# A nanobody on the helical face of an Acinetobacter diguanylate cyclase

The nanobody covered a largely helical surface of its target, an Acinetobacter diguanylate cyclase, where small hydrophobic residues lay among glutamines and glutamates. All structures and binding effects described here were computed, not measured.

Target: MANQSSLAVYMIDVDYFKNYNDYYGHLKGDYILKTLVQTIQQILPENGFLARYGGEEFAVLLADISWQEAKAFAEQLCEVIRQLNLEHANRGDDKTWISIGVGAAIMDAEHIYKNVDRLLKTADQQLYQAKILHDSACIK

Starting nanobody: QVQLQESGGGLVQAGGSLRLSCAASGSVVSIAIVTWYRQAPGKQREWVATMFSSGSTAYASSVEGRFTLSRDNAKNTVYLQMNSLKPEDTAVYYCNLYVRGTQYWGQGTQVTVSS

Structure prediction before any mutation:
Amino acid sequence: MANQSSLAVYMIDVDYFKNYNDYYGHLKGDYILKTLVQTIQQILPENGFLARYGGEEFAVLLADISWQEAKAFAEQLCEVIRQLNLEHANRGDDKTWISIGVGAAIMDAEHIYKNVDRLLKTADQQLYQAKILHDSACIK
Amino acid sequence: QVQLQESGGGLVQAGGSLRLSCAASGSVVSIAIVTWYRQAPGKQREWVATMFSSGSTAYASSVEGRFTLSRDNAKNTVYLQMNSLKPEDTAVYYCNLYVRGTQYWGQGTQVTVSS
Repeated sequence: MANQSSLAVYMIDVDYFKNYNDYYGHLKGDYILKTLVQTIQQILPENGFLARYGGEEFAVLLADISWQEAKAFAEQLCEVIRQLNLEHANRGDDKTWISIGVGAAIMDAEHIYKNVDRLLKTADQQLYQAKILHDSACIK
Repeated sequence: QVQLQESGGGLVQAGGSLRLSCAASGSVVSIAIVTWYRQAPGKQREWVATMFSSGSTAYASSVEGRFTLSRDNAKNTVYLQMNSLKPEDTAVYYCNLYVRGTQYWGQGTQVTVSS
């Protein structure tokens, strides 16, 4: 159906998650991760894919999405997690709730990548920036 | 539990304007993510615009500069002001609210733009 090819990749990491596990224990940490997966799945477009990338990291892939919608989705990810109001009493800053960082990149007609590995590298660089800001999304 | 009512659709000539409303039955608009989608016959539902709880907005490129989101928290209503309408804007417009883990959908309001 779609003859325009686009792929947006979102790399997602929980802010201060090591601190969370140190304070609440790993069982509560696992519950948090499960809750985040369920929440993200709830807002995932029909053609979206969510995968666990590492211990506390997730990846979302969306095909056939515009730059503007991809940027809005990155912001939406942060907000739906923020709305959970899950307590995190052991952050390294003045916030007291679970939040995430989101790094994203889109491959489309105006954002050319030689391969998917380069797209993923860009998303990871954006995640690094988002994790410095906390509770933030960066997309390129 | 939350009911949404879209209104403000209708028939308009190209170049005209319409203002769509999405009214919520509860006091949730100030804390919701509000998204407008549209669907023309035989086509997939298309994202139009989103307003986040902060009040910040994002628009599809096809409507940016012509459509504007706003909200009135006292009336629990979000508005989509649609200017410089084109025949390709013809669709049923749907309002979606995401609040505290739940999505709510309105019934849709028809917008028809004649050339």

Numbering ran sequentially along each chain, without an antibody scheme. The nanobody's CDR1 and CDR2 met target Glu79, CDR3 reached target Gln42 and Gln83, and framework Trp47 rested on target Gln68, Glu69 and Ala72. Every substitution was made in the parent, the best nanobody so far.

## CDR3 between target Gln42 and Gln83

The A32S/Y98F/G101P mutant was predicted to bind far more loosely than the parent. It had no reliable pose. In the parent, Ala32 had only grazed target Glu79, Tyr98 had packed on target Ile43, Val80 and Gln83, and the Gly101 backbone had hydrogen-bonded to target Gln42.

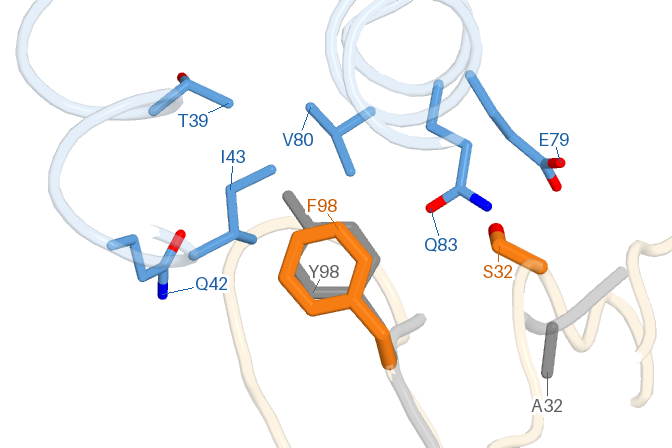
Y98F and A32S overlaid on the parent pose near target Ile43, Glu79 and Val80, with old side chains gray, new ones orange and target residues blue. Dashes in these pictures mark polar contacts in a single prediction; the description keeps to bonds found in a majority of the models.

Introducing Y98F/G101P/T102D sharply lowered predicted binding. Again no pose was dependable. Thr102 had been marginal to target Gln42, so suspicion fell on the shared substitutions. Proline lacks an amide hydrogen and restricts the backbone, which could have disrupted the Gly101 hydrogen bond.

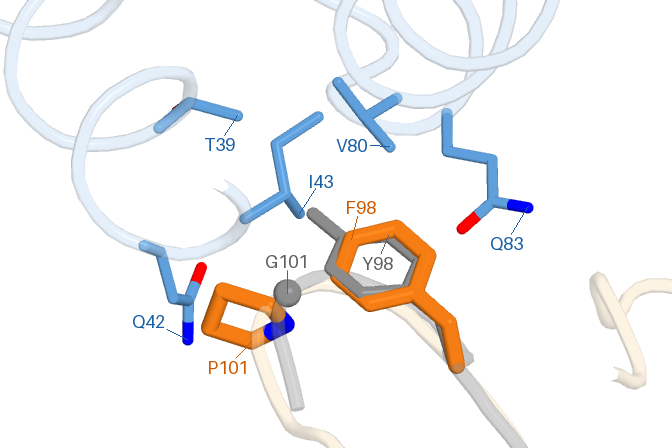
Y98F and G101P overlaid on the parent pose near target Gln42, Ile43 and Val80.

## CDR2 and CDR3 across the helices

For F52N/Y59L/V99L, modelled binding was much weaker than the parent's. Nanobody Phe52 had spread across target Ala72, Glu75, Gln76 and Glu79, whereas Tyr59 and Val99 made only glancing contacts. Small, polar asparagine probably could not replace the ring, though no settled pose showed this.

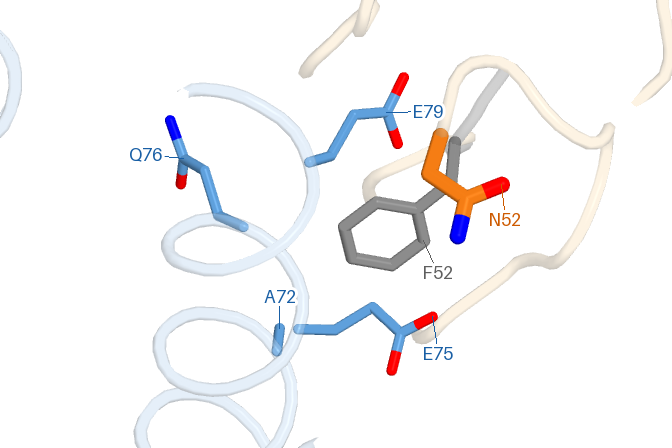
F52N overlaid on the parent pose beside target Ala72, Glu75, Gln76 and Glu79.

Y59D/Y98W gave a far looser predicted binder. Its placement was uncertain. Aspartate replaced a ring that had brushed target Gln68, bringing negative charge toward an acidic face, while tryptophan added bulk near target Ile43. Either might have contributed.

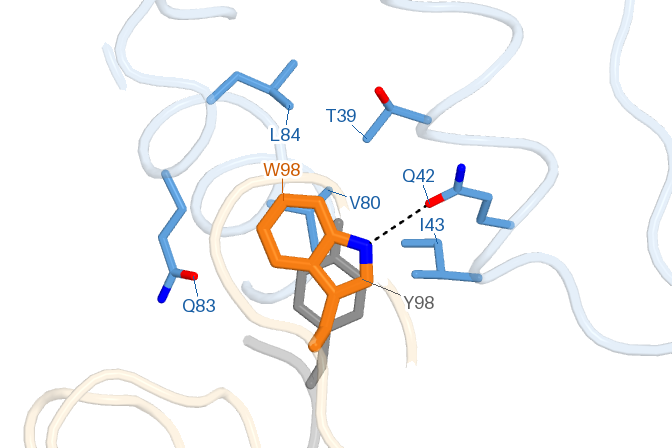
Y98W near target Ile43, Val80 and Gln83.

Introducing S53R/Y98R was predicted to reduce binding greatly. No convincing complex formed. Nanobody Ser53 had hydrogen-bonded to target Glu79 through both backbone and side chain. Arginine can pair with glutamate but may have been too long here, and at position 98 it put charge against a hydrophobic patch.

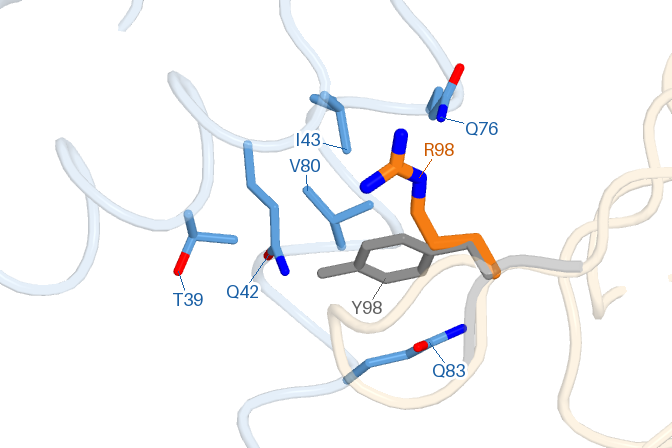
Y98R overlaid on the parent pose near target Ile43, Val80 and Gln83.

The F52N/Y59H/Y98S mutant bound much less strongly in the model. The rings covering target Ala72 and Val80 had both become small polar groups, and the lost packing plausibly explained why no clear pose emerged.

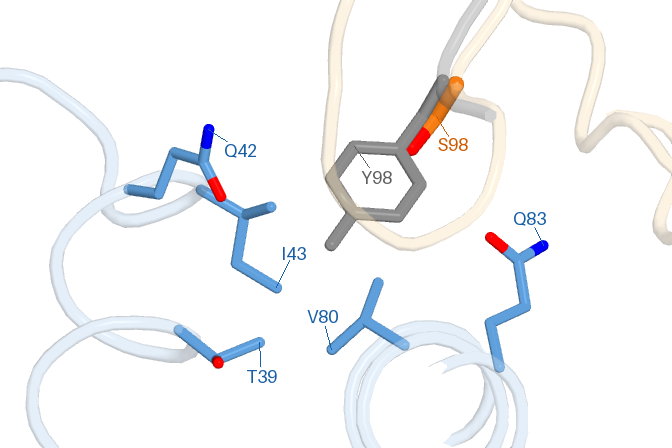
Y98S overlaid on the parent pose near target Ile43, Val80 and Gln83.

With Y59A/R100E, the nanobody was expected to bind far more loosely. Its pose was unresolved. Arg100 had bonded to target Gln83 through its backbone, which glutamate could also do, and Tyr59 had hardly touched the target. The contacts did not explain the loss, though charge reversal was a candidate.

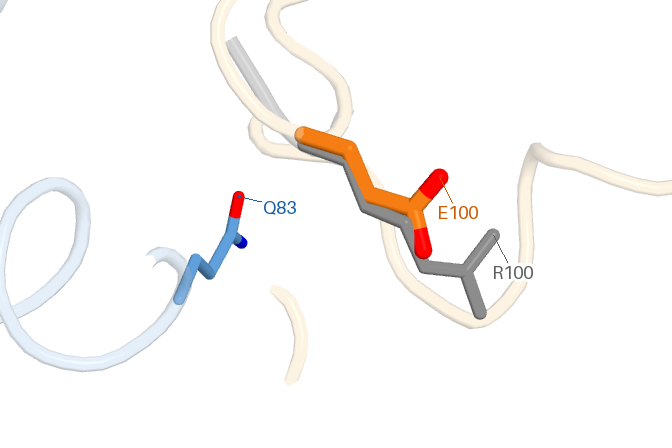
R100E beside target Gln83.

## CDR1 and its neighbours around target Glu79

Introducing I33Y/F52K/T102Y cut computed binding steeply. No pose could be trusted. Nanobody Ile33 and Phe52 had both leaned on target Glu79. Tyrosine may have crowded that spot, while lysine offered a complementary charge but no flat packing surface.

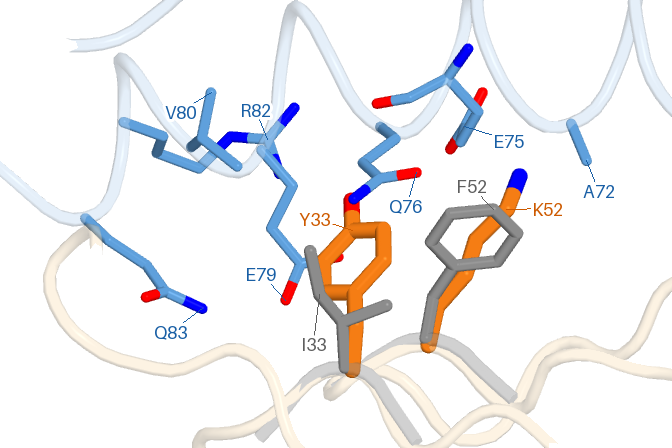
F52K and I33Y overlaid on the parent pose near target Ala72, Gln76 and Glu79.

For I33K/Y59V/G101L, predicted binding fell far below the parent's. The model found no consistent placement. Lysine in place of the isoleucine on target Glu79 did not rescue this combination, and leucine may have strained a backbone shape that glycine allowed beside target Gln42.

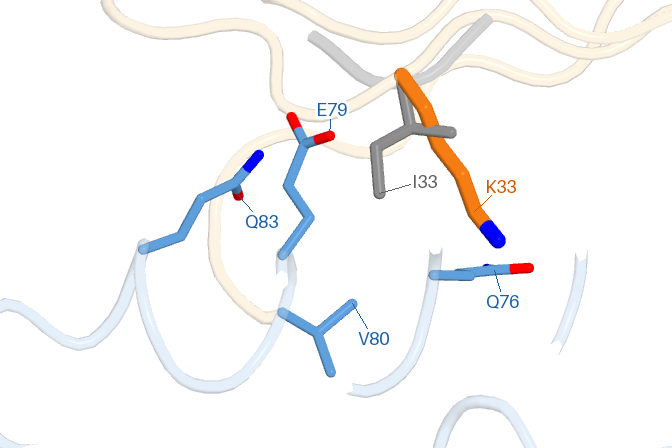
I33K overlaid on the parent pose near target Gln76, Glu79 and Val80.

## The CDR3 rim

V99A/T102I gave a tighter predicted binder than the parent. Ala99 grazed target Gln83 as valine had, and Ile102 no longer kept threonine's faint contact with target Gln42. Neither contact explained the gain, which perhaps arose from loop shape. This mutant became the parent, with Ile33 now packing on target Gln76 as well as Glu79.

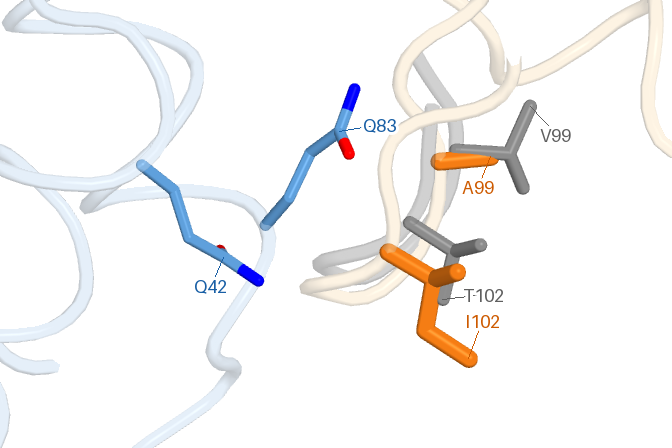
V99A and T102I near target Gln42 and Gln83.

## The central helix and its flanks

Introducing I31N/F52K/S53R lowered predicted binding drastically. The mutant lacked a credible pose. Nanobody Ile31 had bonded to target Gln83 through its backbone, so the likelier costs were losing the Phe52 ring and the compact Ser53 at target Glu79.

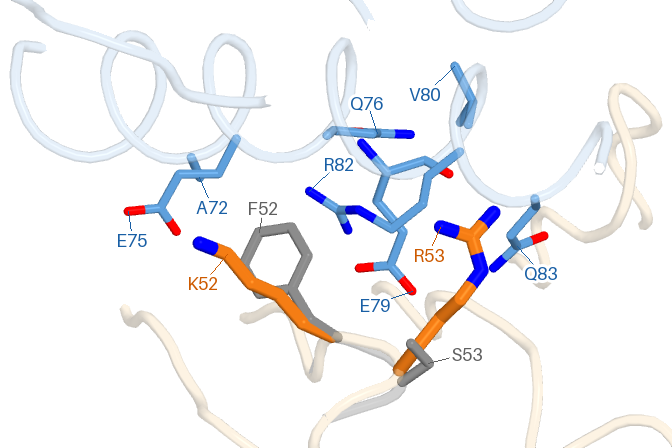
F52K and S53R overlaid on the parent pose near target Glu75, Gln76 and Glu79.

The I33D/S53Y/R100Y mutant was modelled as binding much less strongly than the parent. It did not dock reproducibly. Aspartate could have repelled target Glu79 where isoleucine had packed, and tyrosine would have held its hydroxyl much farther out than nanobody Ser53 did.

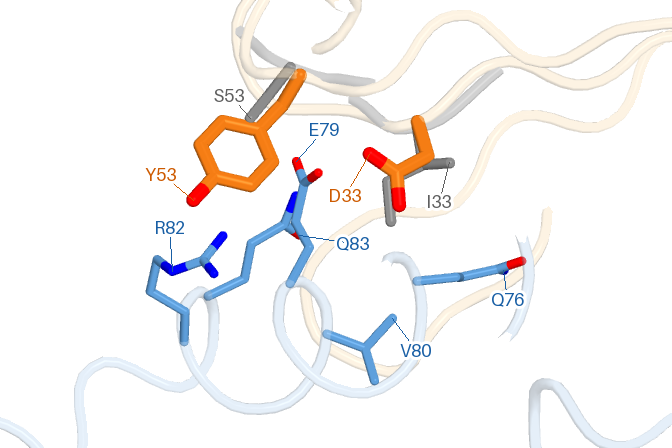
S53Y and I33D overlaid on the parent pose near target Gln76 and Glu79.

F52L/Y98G/R100T produced a far looser computed binder. No firm pose remained. Leucine kept position 52 hydrophobic but offered less surface, and glycine removed the side chain covering target Ile43 and Val80. Their separate effects could not be judged.

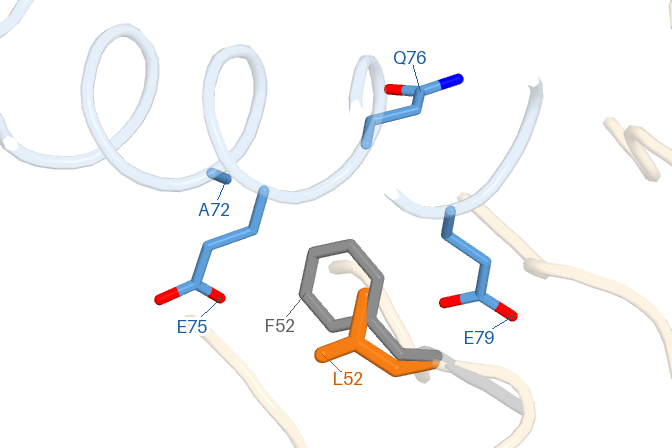
F52L overlaid on the parent pose beside target Ala72, Glu75, Gln76 and Glu79.

Introducing F52R/A99L/G101I was predicted to weaken binding severely. The pose was again undetermined. Besides trading the ring on the target helix for a charged chain, this mutant added bulk where small CDR3 residues had approached target Gln83 and Gln42.

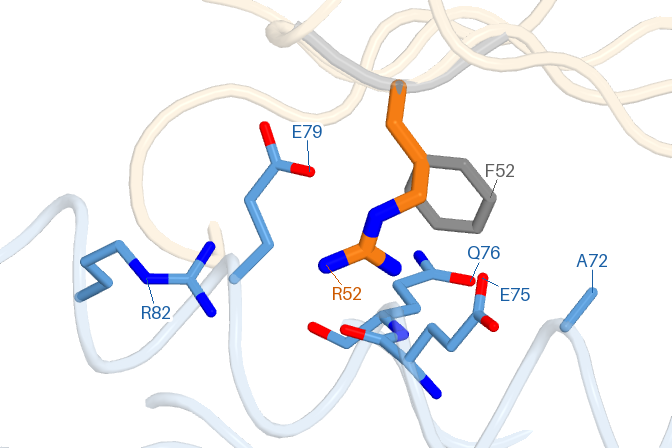
F52R overlaid on the parent pose near target Glu75, Gln76 and Glu79.

For I33Y/F52L/Y98I, expected binding was much poorer than the parent's. No well-defined complex resulted. Aliphatic residues replaced the rings over target Ala72 and Val80, hinting that hydrophobicity alone was insufficient, although tyrosine crowding target Glu79 was also possible.

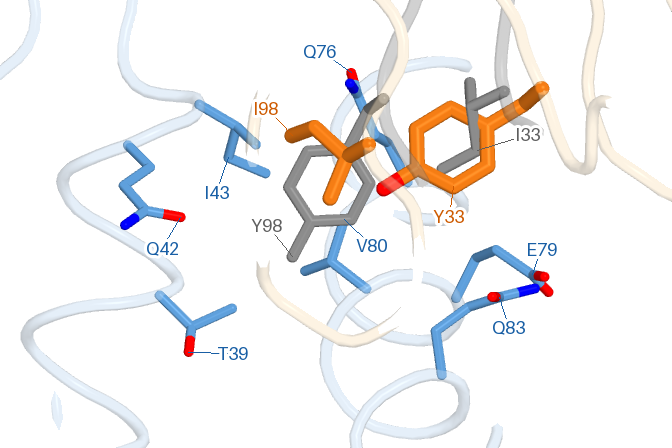
I33Y and Y98I near target Ile43, Glu79 and Val80.

## The hydrophobic patch at target Ile43 and Val80

F52Y/Y98W gave a looser predicted binder than the parent. It retained a pose, in which Tyr52 hydrogen-bonded to the target Ala72 backbone and still packed on Ala72, Glu75 and Glu79, but not Gln76. Trp98 kept target Ile43 and Val80 and exchanged Gln83 for Thr39 and Gln42. Nanobody Gly101 lost its bond to target Gln42, possibly because the larger ring intruded. The new contacts did not yield a better design.

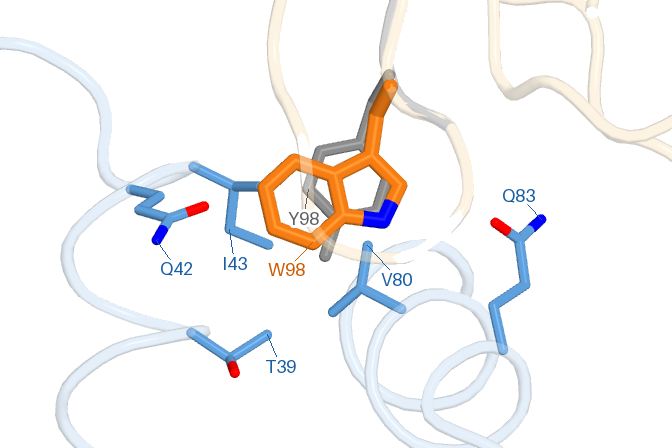
Y98W among target Thr39, Gln42, Ile43 and Val80.

Introducing I33V/Y98F/I102E raised predicted binding over the parent's. Val33 preserved the packing on target Gln76 and Glu79, while Glu102 only skimmed target Gln42. Phe98 packed on target Thr39, Ile43 and Val80, leaving Gln83, and a ring without a hydroxyl plausibly suited this patch. The nanobody's Gln103 backbone gained a bond to target Gln42, and Arg100 lost its bond to target Gln83.

No single substitution could be credited, but all were kept. Since Y98F was tolerated here, G101P became the likelier culprit in the first two mutants.

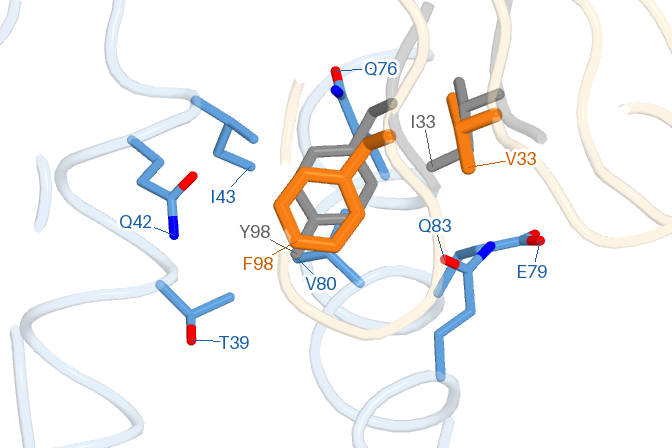
Y98F and I33V near target Thr39, Ile43, Gln76, Glu79 and Val80.

## The interface as a whole

The best design carried I33V/Y98F/V99A/T102E relative to the start. It was predicted to bind far better than the starting nanobody, with moderate confidence in its interface.

Final nanobody: QVQLQESGGGLVQAGGSLRLSCAASGSVVSIAVVTWYRQAPGKQREWVATMFSSGSTAYASSVEGRFTLSRDNAKNTVYLQMNSLKPEDTAVYYCNLFARGEQYWGQGTQVTVSS

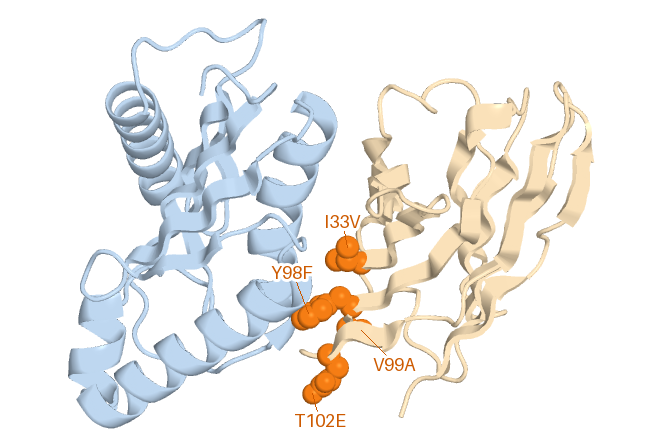
The final complex, with the target pale blue, the nanobody pale orange and side chains differing from the start as orange spheres.

For this target, the predictions favored phenylalanine at nanobody position 52, across target Ala72, Glu75, Gln76 and Glu79, and at 98, on target Thr39, Ile43 and Val80. Around these rings they favored compact residues: valine or isoleucine at 33, serine at 53 bonding to target Glu79, alanine at 99 and glycine at 101. Nanobody Gly101 and Gln103 held target Gln42, the Ile31 backbone held target Gln83, and Trp47 supplied framework packing, though Trp47 and Gln103 were never varied. Rim position 102 accepted either a hydrophobic or an acidic residue.

The predictions disfavored mutants with non-aromatic residues at 52 or 98, tryptophan at 98, large or charged residues at 33 or 53, leucine at 99, or replacements of Tyr59, Arg100 or Gly101. Adding positive charge to match the target's glutamates never improved a design. Because substitutions always came in combination, these preferences remained inferences.